# Reading a minibinder interface on a DUF4453 protein

The surface this binder covers is a face of beta strands and neighbouring loops on a DUF4453 domain-containing protein from Hyphomicrobiales. The binder is a helical miniprotein of 93 residues. All structures and binding effects here are computed, and none is measured.

Target sequence: MFALRKILAVTFLATVSFGWPAMATGAPKLSPLKFSKECSDYNGETPSFCTITESSLKEIPAGTKVLYYGPVLSSPLFTSSSVVLAVGPGDSAIGYCIVYDVAKPPTGHCAFSAGSGTLAGFQAILNVTVDDKQIWHWEGGYLLAAAK

Starting binder: MPLIEAFLYFSFRPFEELLDNPDLSKEDLKYILEFMYRHVKEFFPGSEEFRFVDEIYRNFSDSSPSELRRDILRYLRKFLKKHKDQFEAFLNQ

Predicted complex (target, then binder):
Amino acid sequence: MFALRKILAVTFLATVSFGWPAMATGAPKLSPLKFSKECSDYNGETPSFCTITESSLKEIPAGTKVLYYGPVLSSPLFTSSSVVLAVGPGDSAIGYCIVYDVAKPPTGHCAFSAGSGTLAGFQAILNVTVDDKQIWHWEGGYLLAAAK
Amino acid sequence: MPLIEAFLYFSFRPFEELLDNPDLSKEDLKYILEFMYRHVKEFFPGSEEFRFVDEIYRNFSDSSPSELRRDILRYLRKFLKKHKDQFEAFLNQ
């Protein structure tokens, strides 16, 4: 079943593979972006959601739902899905997330490549971590079309 | 689309080290292949990258775990090598 994971190899892979955030300094000219979210209403199925509790971007305020849709890929190695940041009617962004559950603690990445309304032209790449209080942190960088 | 290419590059890189484990089950390999297939199909339809991953995907049922691991790893290394230069150009903007 799931017990065949190579603990030594998993630890090594998690350390090497998951440590790269979107670069803050010397990187492409992205603005800094931070979200915190809580996932008490997330159950791994569609529809389920997390709620943003803190945000550094006014266009995506606290209270925004992070909706998980489409087929979820879930295995002992990783979980991934398509996601929507649902700010309001007509104001949303579409993205993709992967979390490497094999890492302890889990890490991952999300990216957003399409947006609508106030999020037209929104693009982002974010590192994903979780703390011991089960708050998920998305940190990285973004672009909006107007910022071009 | 540089942020999507960066996401795929960063998302695919950990799979290379996972695939060095010869004891991965066929189910584990299926999940890795499914992730790669879905995203390459979504973002590079009609590409050579999609054609190669699609071939592996279509042959999944007939492939042994060792054959799958070898084929996925070979494809992954080509993908990472091809997109590394674009990622470096992204970083230099």

Each candidate carries one or more replacements in the binder and is compared with the template, the best design so far.

## D28S

Binder D28, in helix 2, rests against target L77. Judge the D28S variant: does predicted binding drop?

Result: Yes, sharply. Serine only grazes L77, the binder moves, and its F35 loses target L73. The shorter side chain may give this loop too little support.

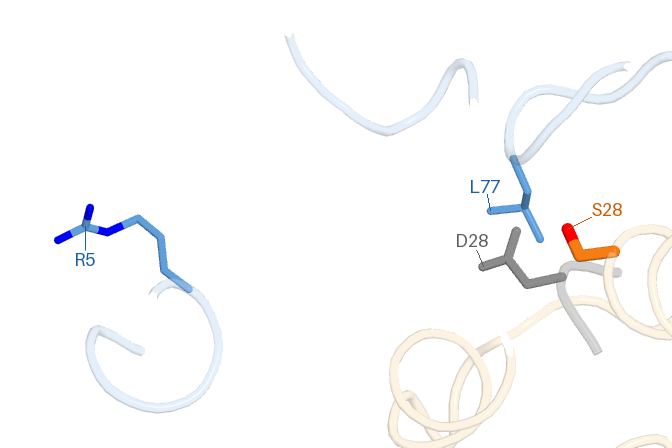
D28S near target R5 and L77, with the old side chain gray, the new one orange and target residues blue. Dashes in these pictures mark polar contacts in a single prediction; the description keeps to bonds found in a majority of the models.

## F7Q/P14I/L18V

In helix 1, binder F7 lies across target Y96, C97, I98, H109, C110 and A111. Binder P14 meets target F18 and Y100, and binder L18 meets target L77. Going by the prediction, would I regret ordering F7Q/P14I/L18V?

Result: Probably; predicted binding is far worse. No reliable bound arrangement emerges. A polar glutamine on F7's largely nonpolar patch is a plausible cause, but the three effects cannot be separated.

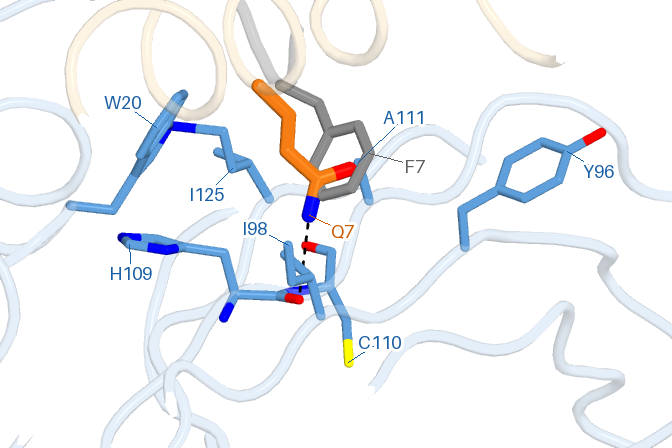
F7Q with target Y96, I98, H109, C110 and A111.

## S11W/Y31T/F35W

Binder S11 makes a backbone hydrogen bond with target Y100. In helix 2, Y31 covers target L73, S74, S75 and F78 and hydrogen-bonds to the S74 backbone, while F35 sits against target L73, F78, S80 and I98. Predicted gain, loss or no change from S11W/Y31T/F35W?

Result: A large loss. The binder cannot be placed with confidence. The tryptophans may crowd the interface, and threonine may leave a gap.

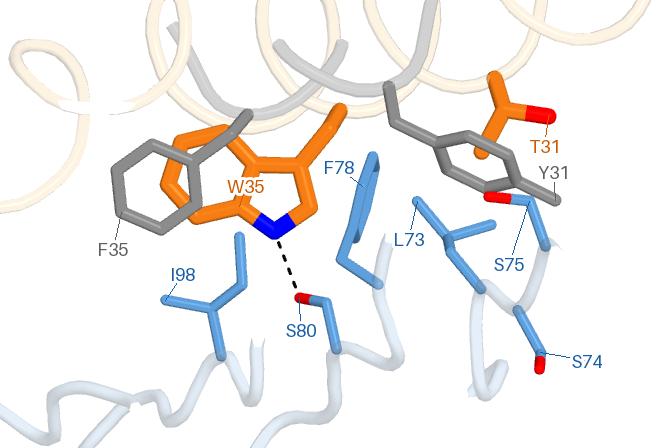
F35W and Y31T with target L73, S74, S75, F78, S80 and I98.

## E34V

Binder E34, in helix 2, touches target L73. Up, down or flat: how does E34V affect predicted binding?

Result: Flat, so the template stays. Valine also touches L73, suggesting that this contact needs no negative charge. Binder R38 loses its hydrogen bond to the target P71 backbone at no evident cost.

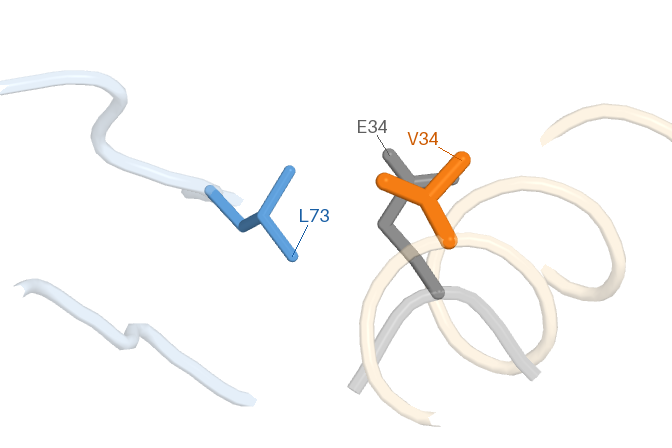
E34V beside target L73.

## F35E

Binder F35 fills the space between target L73, F78, S80 and I98. Judge F35E: does modelled binding drop?

Result: Yes, steeply. Glutamate keeps the nonpolar neighbours and hydrogen-bonds to S80, but the binder shifts and its F7 loses target I98. The new bond probably cannot repay the cost of burying a charge where a ring fitted.

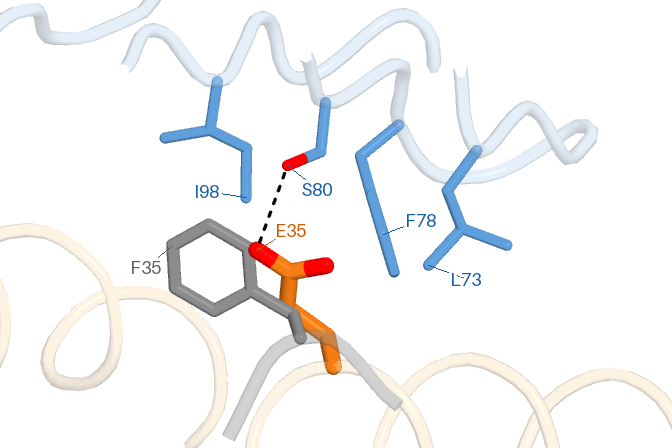
F35E among target L73, F78, S80 and I98.

## R38Y

Binder R38, in helix 2, touches target P71 and L73 and hydrogen-bonds to the P71 backbone. Is R38Y an order the prediction would make me regret?

Result: Probably; predicted binding gets worse. Tyrosine finds no lasting contact, and the binder moves. E34V loses the same hydrogen bond harmlessly, so arginine's reach and packing may matter more than that bond.

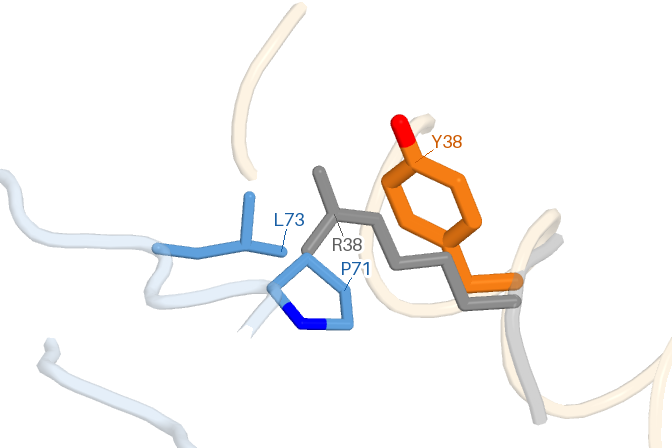
R38Y near target P71 and L73.

## F7L/Y31F/F35Y

Binder F7 covers the strands around target I98 and A111, while binder Y31 and F35 both meet target L73 and F78. Gain, loss or no change in computed binding from F7L/Y31F/F35Y?

Result: A large loss, with no dependable placement of the binder. These replacements look conservative, yet they remove a ring, delete a hydrogen-bonding hydroxyl and add a hydroxyl among nonpolar residues. Any of them could be responsible.

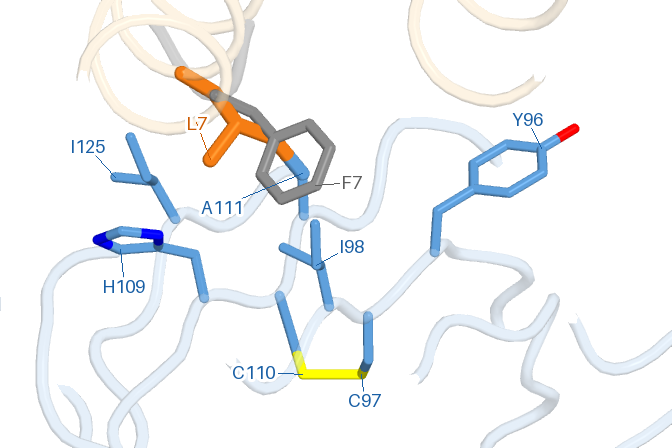
F7L with target Y96, C97, I98, H109, C110 and A111.

## E17P

Binder E17, in helix 1, touches target V16. Does E17P send predicted binding up, down or leave it flat?

Result: Far down. Proline makes no stable contact, and the binder repositions. Lacking a backbone NH, it may distort the helix here.

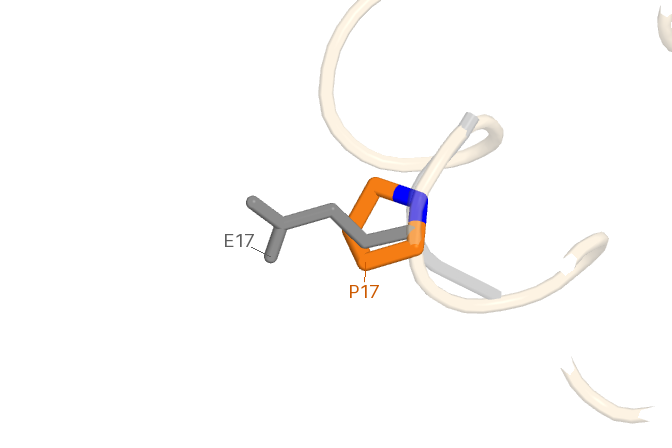
E17P, with the old binder overlaid on the new pose and no target residue close enough to draw.

## L18Q/D28L/E34P

Binder L18 and D28 both touch target L77, and binder E34 touches target L73. Judge L18Q/D28L/E34P: does predicted binding drop?

Result: Yes, heavily. L28 keeps the L77 contact, but Q18 and P34 hold none, and the binder shifts. Proline in the middle of helix 2 is a likely culprit, though it is not tested alone.

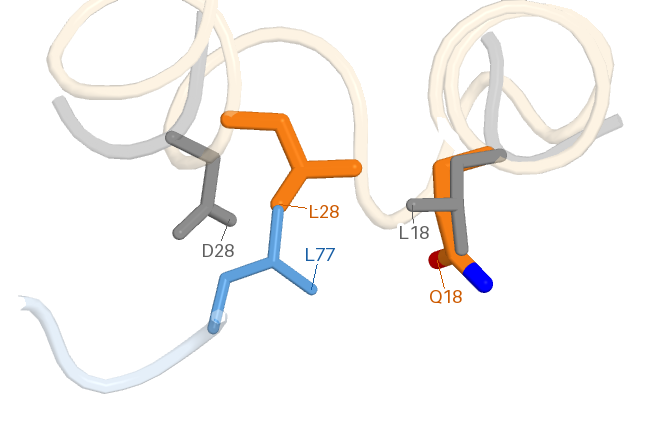
L18Q and D28L near target L77, with the old binder overlaid on the new pose.

## L3F

Binder L3, early in helix 1, touches target L30, Q123 and A124. On the prediction, would I regret ordering L3F?

Result: No, it improves predicted binding and becomes the template. The binder adjusts, and phenylalanine keeps those neighbours while reaching target I125 and L143. The larger ring appears to cover nonpolar surface that leucine leaves open.

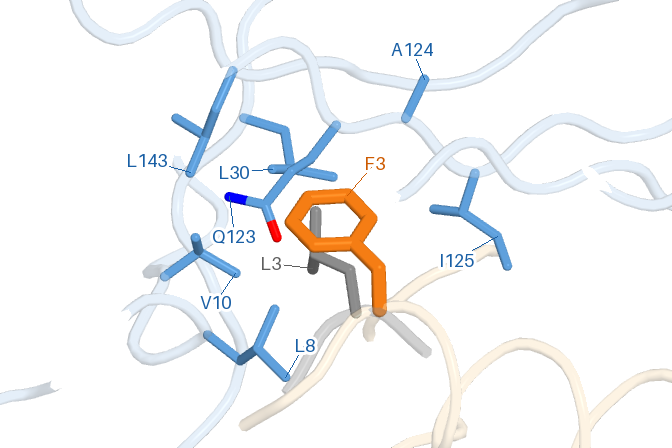
L3F with target L30, Q123, A124, I125 and L143.

## Q93N

Binder Q93, the C-terminal residue, brushes target P28 and L30. Predicted gain, loss or no change from Q93N?

Result: Essentially no change, so the template stays. Asparagine brushes target P28 and K29. The binder moves, and its L18 leaves target L77, but such a loosely held terminus probably contributes little with either amide.

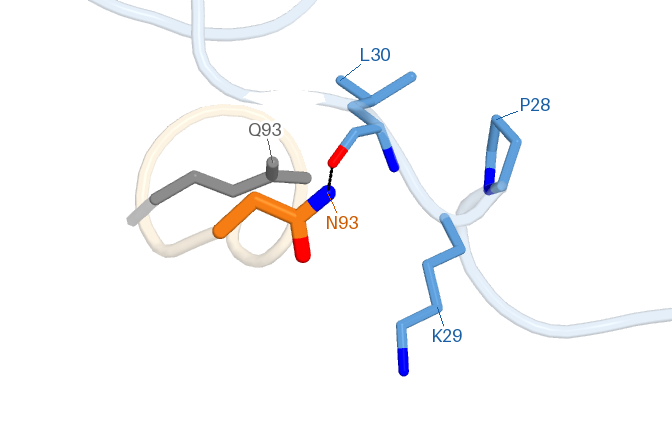
Q93N near target P28, K29 and L30, with the old binder overlaid on the new pose.

## F10M/E34R/L91H

In the current template, binder F10 touches target H109 and I125 and makes a backbone hydrogen bond with H109. Binder E34 meets target L73, and binder L91, in helix 4, grazes target N127. Up, down or flat for predicted binding with F10M/E34R/L91H?

Result: Up, and all three enter the template. The binder resettles: M10 keeps H109 and I125 without the hydrogen bond, R34 keeps L73, and H91 skims target P21 and M23. The contacts do not explain the gain, and no single replacement can claim it.

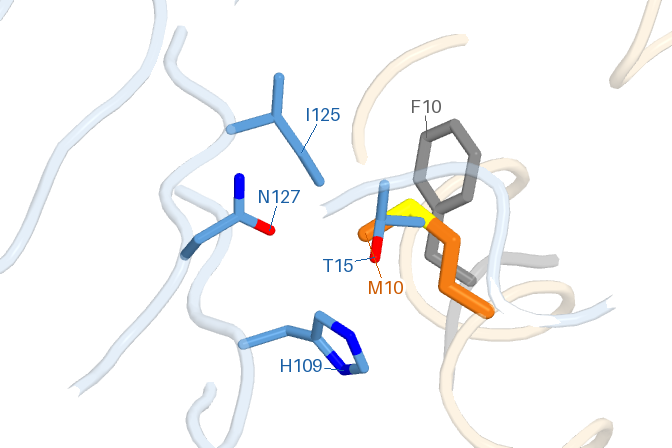
F10M with target T15, H109, I125 and N127.

## F7I

Binder F7 still spans target Y96 to I98 and H109 to A111. Judge F7I: does computed binding drop?

Result: Yes, greatly. Isoleucine touches target Y96, A111 and I125 but loses C97, I98, H109 and C110. The binder shifts, pulling its F3 off target L143. Being nonpolar seems insufficient: this site apparently needs a broad, flat ring, which also fits the candidates carrying F7Q and F7L.

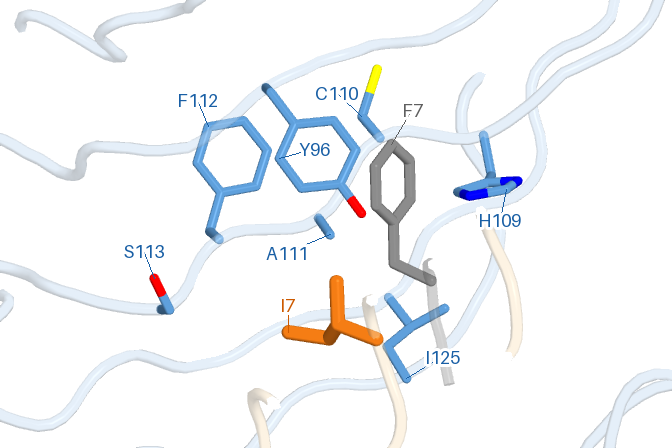
F7I with target Y96, H109, C110, A111 and I125.

## F43M

Binder F43, in helix 2, leans on target Y96. Would the prediction make me regret ordering F43M?

Result: Not really; predicted binding is about the same, and the template keeps F43. Methionine has no persistent target contact, so this aromatic pairing looks dispensable, perhaps because other binder residues also cover Y96.

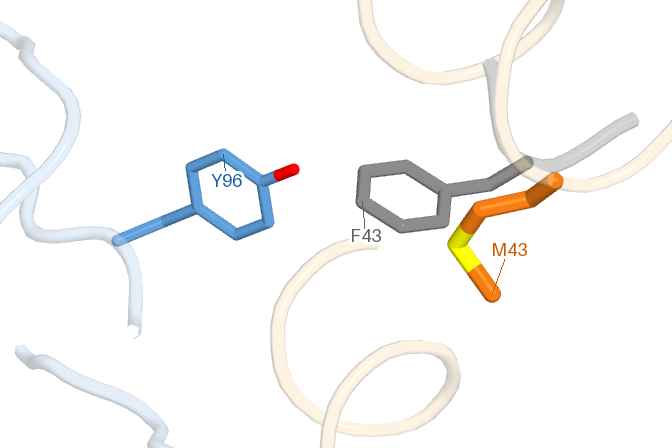
F43M near target Y96.

## F35P

Binder F35 now touches target F78, S80 and I98. Gain, loss or no change in modelled binding from F35P?

Result: A large loss. No trustworthy complex is predicted. Proline removes the ring from its nonpolar site and probably disrupts helix 2 as well.

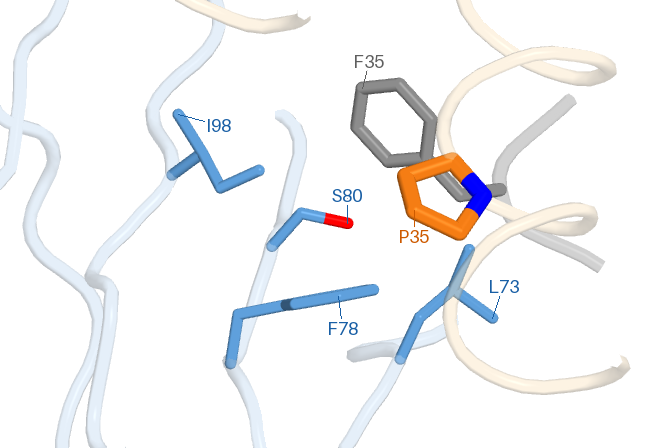
F35P with target L73, F78, S80 and I98.

## P14K

Binder P14, in helix 1, rests against target Y100. Up, down or flat: what does P14K do to predicted binding?

Result: Up, and K14 joins the template. Lysine keeps the Y100 contact. As the binder shifts, its L24 gains target L77 and its F35 regains target L73, although its S11 and F15 lose Y100. Lysine may relax the helix while laying its long chain against the tyrosine. P14I comes only with other replacements, so it cannot test this idea.

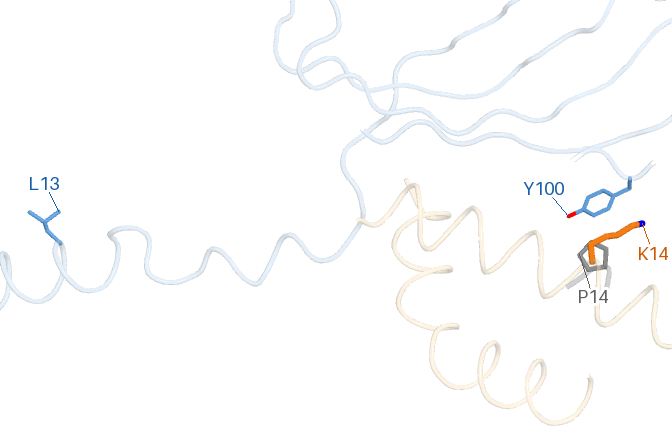
P14K with target L13 and Y100.

## What this target wants

The best design carries L3F/F10M/P14K/E34R/L91H. It is predicted to bind far better than the starting binder, with a confidently modelled interface.

Final binder: MPFIEAFLYMSFRKFEELLDNPDLSKEDLKYILRFMYRHVKEFFPGSEEFRFVDEIYRNFSDSSPSELRRDILRYLRKFLKKHKDQFEAFHNQ

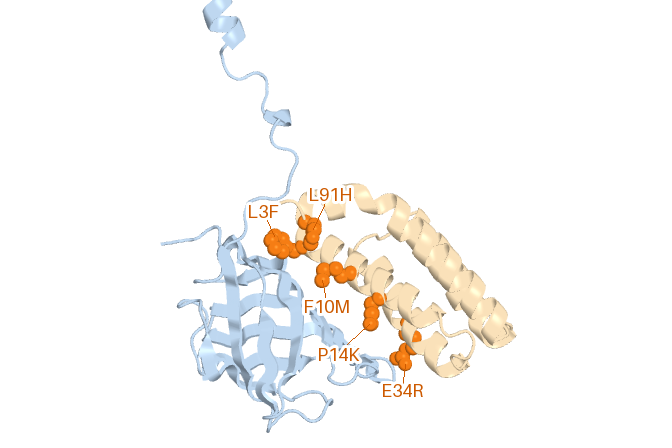
The final complex, with the target pale blue, the binder pale orange and side chains that differ from the start as orange spheres.

The predictions favor phenylalanine at three binder positions: F3 on the patch around target L30, I125 and L143, F7 across the strands bearing target I98 and A111, and F35 between target L73, F78 and I98. Binder Y31 also covers target F78, but it is never replaced alone.

Around these rings, the predictions favor binder D28 over serine beside target L77, R38 over tyrosine at target P71, and K14 over proline at target Y100. Binder M10, R34 and H91 are supported only as a group. Positions 34, 43 and 93 tolerate the single replacements tried.

The predictions argue against trading the F7 ring for a smaller side chain, burying a charge at binder position 35, and introducing proline into either contact helix.